The target is bacterial tryptophan 2,3-dioxygenase: MARPSVFDSFLRYLATQGYDVPTAALERDLTAPWEPSPQVQDLLLAAYADDGGAAQVAERLVDLDEGLQEWRYRHVKMVERTIGAKPGTGGSAGAAYLWGTVTTQLFPDLWAIRSRM

The starting binder is a nanobody, numbered sequentially along its chain, as is the target: QVQLVESGGGLVQPGGSLRLSCVASGFTLSDVMMNWFRQAPGKEREFVAGVTTENGVTYYADSVKGRFTVSRDDAKNTVYLQMNSLKPEDTGVYYCKRAKSLYTPSLWGQGTQVTVSS

Predicted structure:
């Protein structure tokens, strides 16, 4: 039921690597969706500054997020070819809804720090 | 002036117990997450256990869960590691560490030797 997400597991991994993971992140309600956290973003920056194993794992998570976004894009295009729905049509809630999901991020904190790196 | 000093290591038979202490000087323990690491000869330093600042949440390497208990006594500025049911593979130098953050560098103690041998 309420199992740690991939990102929760990554934060626990950071704790085992000697990073100061915020208590609130480690104790969070796992039934609630993850909310971006400035404290976690500072932590991720510390990991990237070390440029070691933790940074490598973080980059693999970003790779996963990008791959999922590309898969969603291809899926939406496939739906459009099948039912003819196109972006911007007012009567097609299905395709419009699907286009809205293409840029959804699994790991928003990992993206939020890119401009601070 | 800022330092961590471990003590309580020694020689113990398999199945025995030890309690390690780590006294912090030059900073307030209640403000930082604290960890225990260990290093066996010829191996890399590995995480053992940690304890957070608020609420005292603890976390452990799988290899020590159920056998080791980390705790902190902020009034004494000290972190403890209670080690029970010790095994030969627990042998190594045990280090206390102040966790790293964006603005606070890591700090390591000098270590205390734990040897589990029959």
């Amino acid at each position: 039921m309420a199992r740690p997400s991939v990102f929760d597991s990554f934060l626990r991994y950071l704790a085992t690597q000697g990073y100061d993971v915020p208590t609130a992140a480690l104790e969070r309600d796992l039934t609630a969706p993850w909310e971006p956290s400035p404290q976690v973003q500072d932590l991720l920056l510390a990991a990237y500054a070390d440029d070691g194993g933790a940074a490598q794992v973080a980059e693999r998570l970003v790779d996963l997020d990008e791959g999922l976004q590309e898969w969603r894009y291809r899926h939406v295009k496939m739906v459009e070819r099948t039912i003819g729905a196109k972006p911007g049509t007012g009567g097609s809630a299905g395709a419009a809804y699907l286009w809205g999901t293409v840029t959804t991020q699994l790991f928003p904190d990992l993206w939020a720090i890119r401009s601070r790196m | 002036q800022v330092q961590l000093v471990e003590s309580g290591g020694g020689l113990v038979q398999p199945g025995g117990s030890l309690r390690l202490s780590c006294v912090a000087s030059g900073f307030t323990l209640s403000d930082v997450m604290m960890n225990w690491f260990r290093q066996a000869p010829g191996k890399e330093r590995e995480f053992v256990a940690g304890v957070t600042t608020e609420n005292g949440v603890t976390y452990y390497a799988d290899s020590v869960k159920g056998r080791f208990t980390v705790s902190r006594d902020d009034a004494k500025n000290t972190v403890y590691l209670q080690m029970n049911s010790l095994k030969p593979e627990d042998t190594g130098v045990y280090y206390c560490k102040r966790a790293k953050s964006l603005y606070t560098p890591s700090l390591w103690g000098q270590g205390t030797q734990v040897t589990v041998s029959s």

All structures and binding outcomes here are computed predictions, and none comes from an assay.

Is the Asn35Asp + Tyr59His + Ser101Thr candidate predicted to bind better than the starting design, worse, or the same? Far worse, and it cannot be placed reliably on the target. In the starting design, Tyr59 of CDR2 rests against target Ala15, while Asn35 of CDR1 and Ser101 of CDR3 only graze the surface. A smaller ring or a new charge could be responsible, but the changes cannot be separated. The start remains the working design.

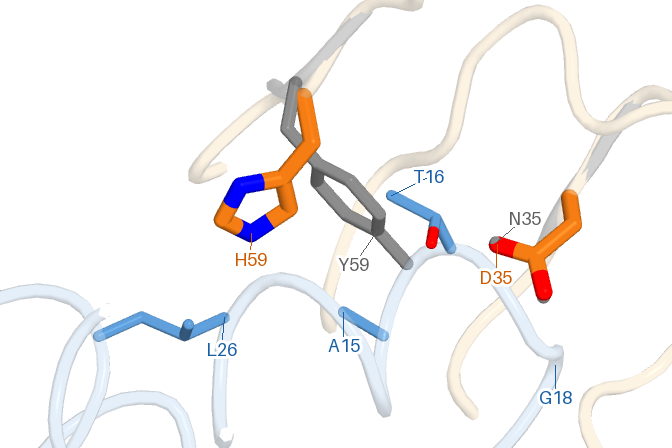
Tyr59His and Asn35Asp are laid onto the earlier pose near target Ala15 and Gly18, with old side chains gray, new ones orange and target residues blue. Here and below, any dashes link polar atoms that lie close in one sampled model; some don't hold up in repeat predictions, and the text doesn't count them.

Does Leu102Phe push predicted affinity up or down? Far down, with no dependable binding arrangement. Leu102 in CDR3 lies against Asp42, Leu45 and Ala46 on a target helix. Phenylalanine is also hydrophobic, so its larger, rigid ring is the likelier problem. Leucine stays.

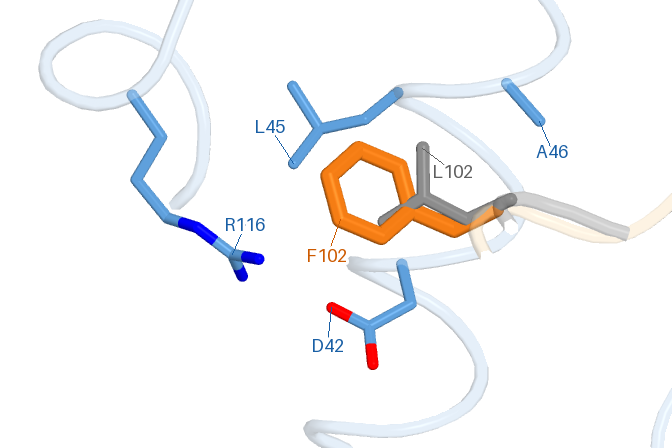
Leu102Phe is shown with target Asp42, Leu45 and Ala46.

Would Val57His + Lys100Trp + Leu102Val improve, impair or maintain binding? It likely impairs it severely, leaving the binder's position uncertain. In the working design, Val57 of CDR2 touches target Glu27. Lys100 of CDR3 hydrogen-bonds, backbone to backbone, with target Gly18 and Asp20, leans on Tyr19 and forms a salt bridge with Asp50. Tryptophan cannot supply that charge, although the other changes may also hurt. The candidate is dropped.

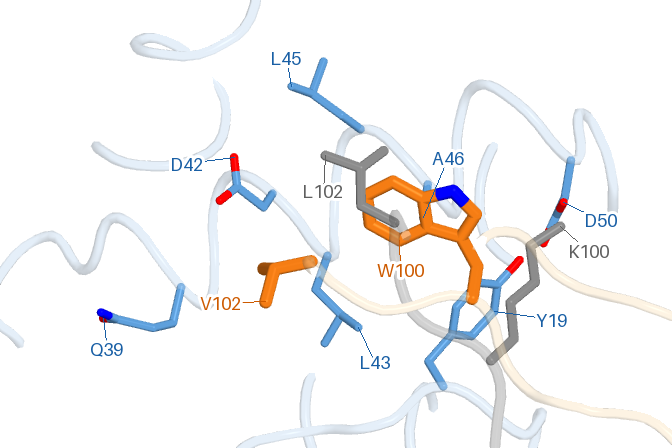
Lys100Trp and Leu102Val are shown with target Tyr19, Asp42, Ala46 and Asp50.

Is Met33His + Thr52Asn + Lys97Asn expected to be better, worse or the same? Much worse, with no credible complex. Met33 of CDR1 covers target Asp20 and Val21, Thr52 of CDR2 meets target Thr23, and Lys97 of CDR3 hydrogen-bonds to the backbone of target Gly18. Asparagine may be too short for that bond, but all three loops change together. None of this is kept.

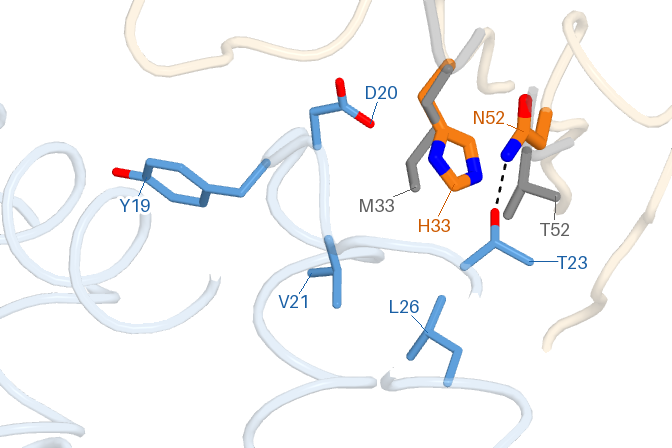
Met33His and Thr52Asn are shown with target Asp20, Val21 and Thr23.

Which way does Thr52Tyr + Glu54Thr + Ser101His move computed affinity? Sharply down, and the docking becomes unreliable. Glu54 in CDR2 has no steady contact to lose, but rings replace the small Thr52, beside target Thr23, and Ser101, near target Asp20 and Ala46. Crowding at either place is plausible. The working design stands.

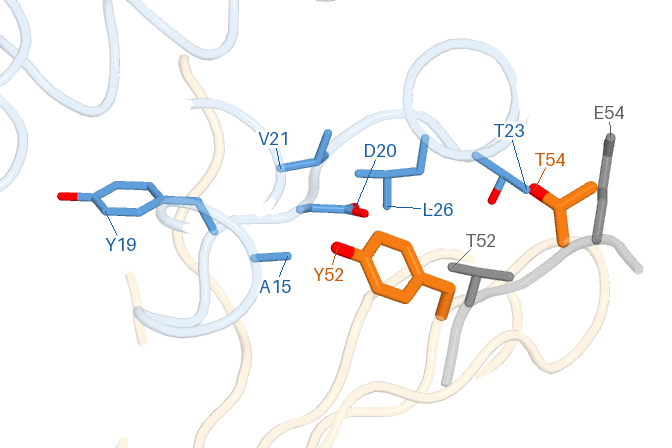
Thr52Tyr and Glu54Thr are shown with target Asp20, Val21 and Thr23.

Should Val57Gln + Lys100Val + Leu102Ile improve, impair or maintain binding? It is predicted to impair it greatly, with no settled placement. Valine removes the charge that pairs with target Asp50, and isoleucine moves the branch of the side chain facing target Leu45 and Ala46. With position 57 also altered, the cause is ambiguous, and the candidate is set aside.

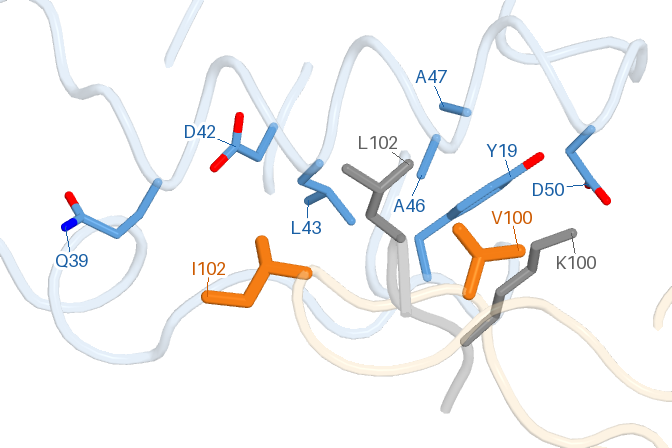
Lys100Val and Leu102Ile are shown with target Tyr19, Asp42, Ala46 and Asp50.

Is Lys100Ser modelled as better, worse or the same? Worse, though it still docks. Serine preserves the backbone bonds to target Gly18 and Asp20 and adds a side-chain bond to the Gly18 backbone. It gives up target Tyr19 and the Asp50 salt bridge, and binder Thr52 loses target Thr23. Lysine's reach and charge seem worth more than the new bond, so it stays.

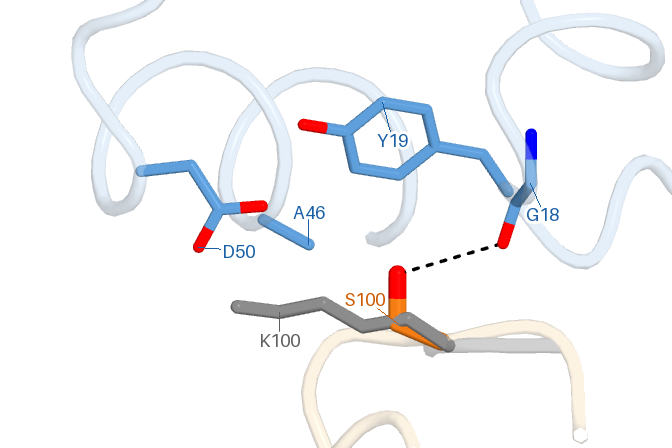
Lys100Ser is shown with target Gly18, Tyr19 and Asp50.

Does Thr53Gly + Lys97Thr + Lys100His send predicted affinity up or down? Steeply down, without a trustworthy complex. Thr53 in CDR2 only brushes target Thr23, whereas the lysines bond to target Gly18 and Asp50. Replacing both with shorter, largely neutral residues is a plausible cause, though glycine might also loosen CDR2. The candidate is discarded.

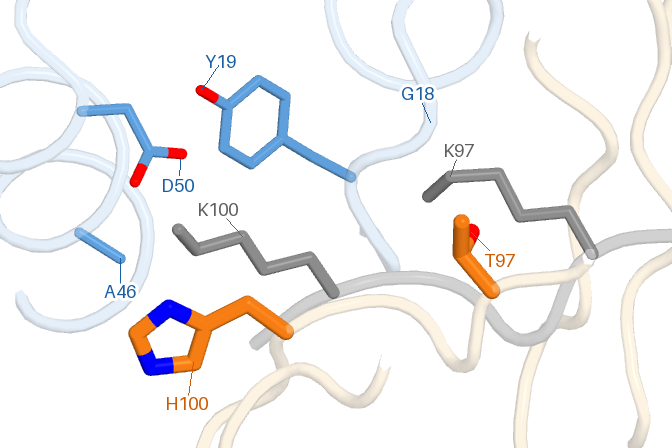
Lys100His and Lys97Thr are shown with target Gly18, Tyr19 and Asp50.

Will Ala99Leu improve, impair or maintain binding? It likely impairs it badly, and no clear arrangement emerges. Ala99 in CDR3 sits against target Asp20, right beside the backbone bonds of binder Lys100. A bulkier side chain probably pushes the two loops apart. Alanine is retained.

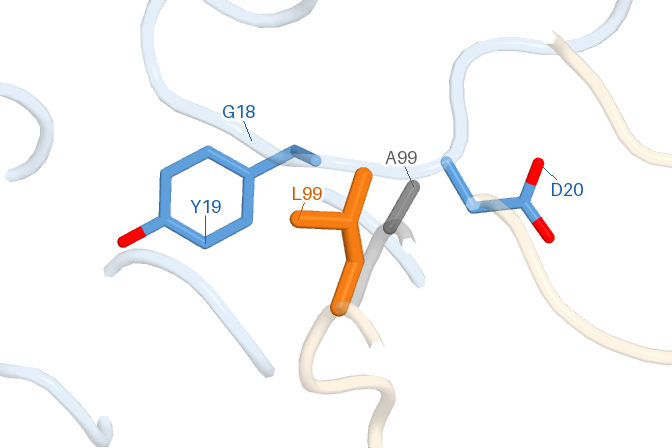
Ala99Leu is shown with target Gly18, Tyr19 and Asp20.

Is Val57Tyr + Lys97Leu + Ser101Tyr predicted to be better, worse or the same? Far worse, with the binder's location in doubt. Leucine cannot make the side-chain hydrogen bond to target Gly18, and tyrosines add bulk near target Glu27 and Ala46. Any of these could matter, and none is adopted.

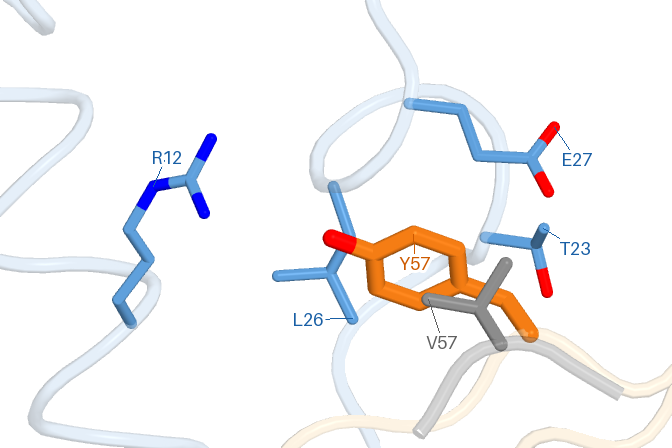
Val57Tyr is shown with target Thr23, Leu26 and Glu27.

Does Thr52Ser + Thr53Ala + Ser101Leu raise or lower expected affinity? It lowers it greatly, and docking is again uncertain. The CDR2 changes trim side chains next to target Thr23, while leucine enlarges one that only skims target Asp20 and Ala46. Lost contact and crowding are both possible. The working design is unchanged.

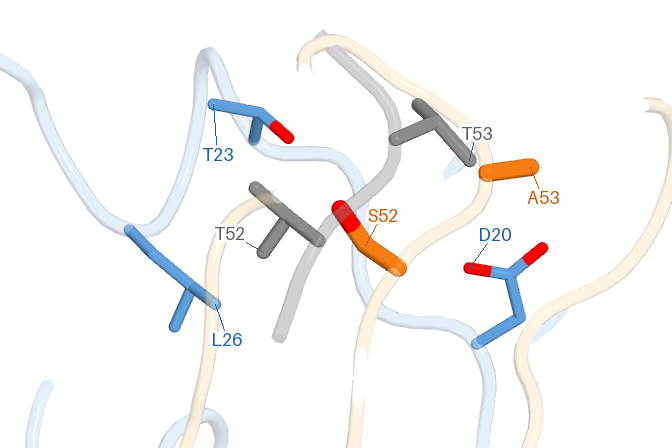
Thr52Ser and Thr53Ala are shown with target Asp20, Thr23 and Leu26.

Would Leu102Tyr improve, impair or maintain binding? It likely impairs it. Tyrosine keeps target Asp42 and Leu45 but loses Ala46, which binder Lys100 now touches, and binder Thr52 slips off target Thr23. As with phenylalanine, a ring seems to fit this helix less well than leucine, which stays. The contacts do not explain why tyrosine costs less than phenylalanine.

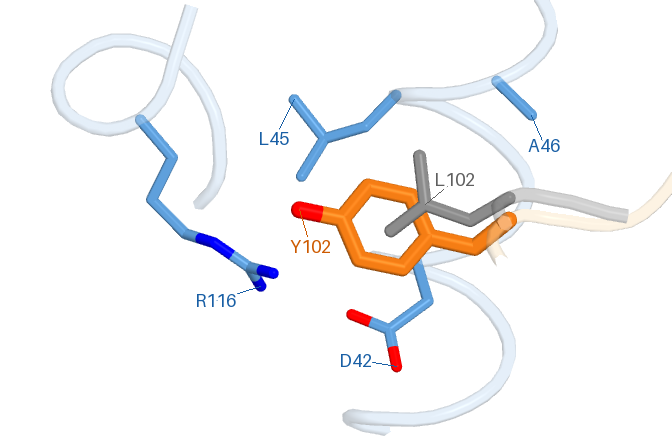
Leu102Tyr is shown with target Asp42, Leu45 and Ala46.

Is Val57Asp computed to be better, worse or the same? Much worse, with no reliable placement. Valine lies against target Glu27, so aspartate would bring negative charges together and remove a nonpolar contact. Repulsion is a reasonable inference, and valine is kept.

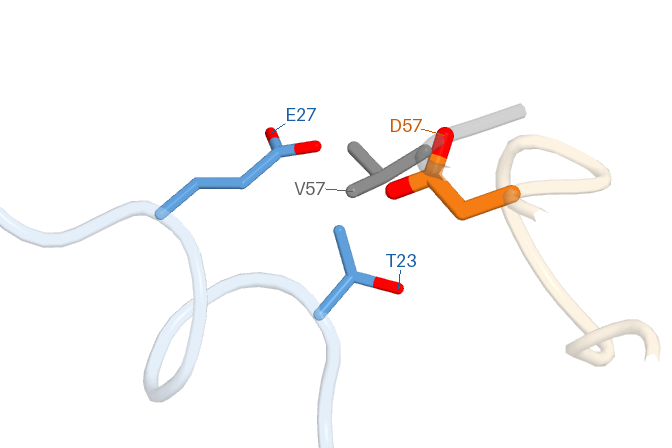
Val57Asp is shown with target Thr23 and Glu27.

Does Val32Ile + Thr53Ser + Asn55Lys push predicted affinity up or down? Up. In CDR1, Val32 has no steady contact, whereas the longer Ile32 reaches target Asp20, and neighbouring Met33 gains target Ala15. In CDR2, Ser53 grazes target Thr23 as threonine does, and Lys55, like asparagine, makes no lasting contact. Closer CDR1 packing may help, but no change is tested alone. All three enter the working design.

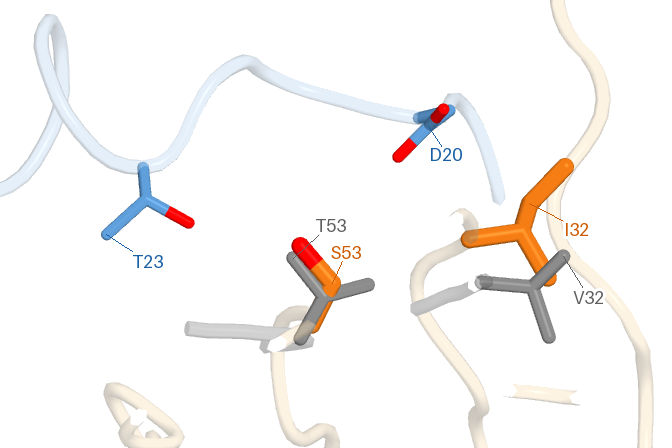
Thr53Ser and Val32Ile are shown with target Asp20 and Thr23.

Should Met33Ser improve, impair or maintain binding? It likely improves it. Met33 touches target Ala15 and Asp20, bonding to Asp20 through its own backbone. Serine gives up Ala15 but keeps the Asp20 contacts and adds a hydrogen bond from its hydroxyl. Binder Phe37 also gains target Gly18, Val57 reaches target Thr23, and the Glu54 backbone bonds to Thr23. A small donor appears to suit the aspartate and let the binder settle closer. Ser33 joins the working design.

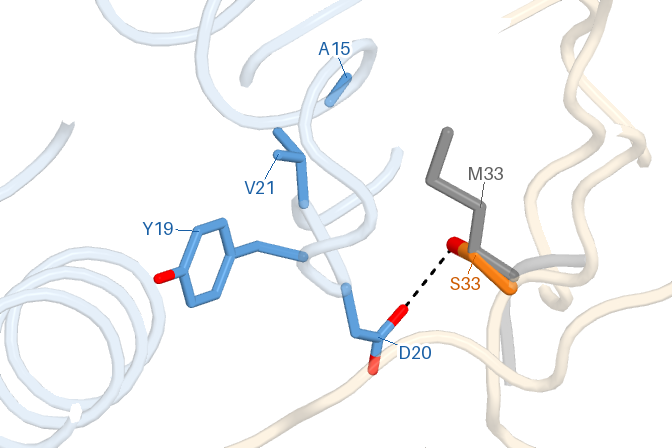
Met33Ser is shown with target Ala15, Asp20 and Val21.

Is Val57Leu predicted to be better than the working design, worse or the same? About the same. Both side chains lie against target Thr23, Leu26 and Glu27, so the extra carbon seems to be tolerated without reaching anything new. Valine stays.

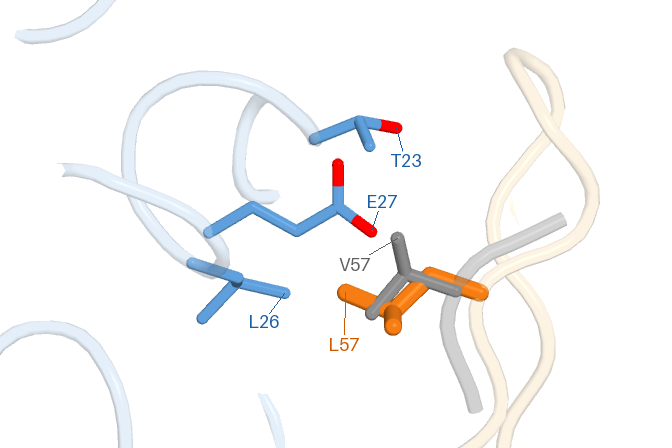
Val57Leu is shown with target Thr23, Leu26 and Glu27.

The best design carries Val32Ile + Met33Ser + Thr53Ser + Asn55Lys and is predicted to bind far better than the start, with moderate confidence in its interface: QVQLVESGGGLVQPGGSLRLSCVASGFTLSDISMNWFRQAPGKEREFVAGVTSEKGVTYYADSVKGRFTVSRDDAKNTVYLQMNSLKPEDTGVYYCKRAKSLYTPSLWGQGTQVTVSS

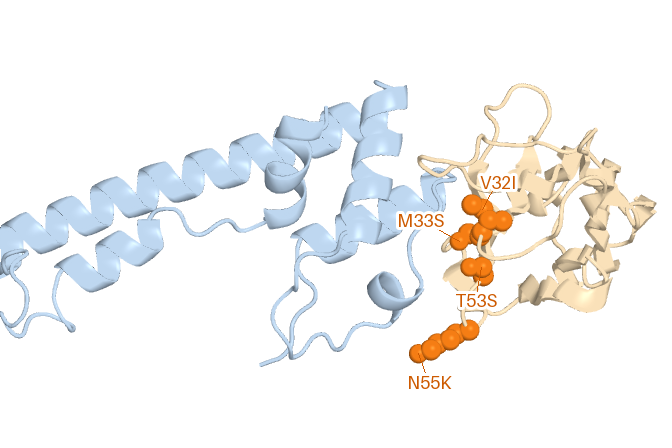
The final complex has the target in pale blue, the binder in pale orange and the changed side chains as orange spheres.

The predictions favor a binder that closely grips the target loop from Gly18 to Asp20. Around Asp20, that means a small hydrogen-bonding residue at binder position 33 and a small side chain at 99, with Ile32 alongside. Lys97 bonds to the target Gly18 backbone, though it is never changed alone. Position 100 favors lysine, whose backbone pairs with the loop while its side chain runs past target Tyr19 to Asp50.

On the flanking helices, the predictions favor leucine at binder position 102, against target Asp42, Leu45 and Ala46, and valine or leucine at 57, against target Thr23, Leu26 and Glu27. In the final model, binder Thr52 hydrogen-bonds to target Thr23, Tyr59 covers target Ala15 and Leu26, and Lys55 forms a salt bridge with target Glu27, although their individual worth is untested. The changes to avoid are added bulk at binder position 99, aromatic rings at 102, a negative charge at 57 and loss of the long, positive side chain at 100.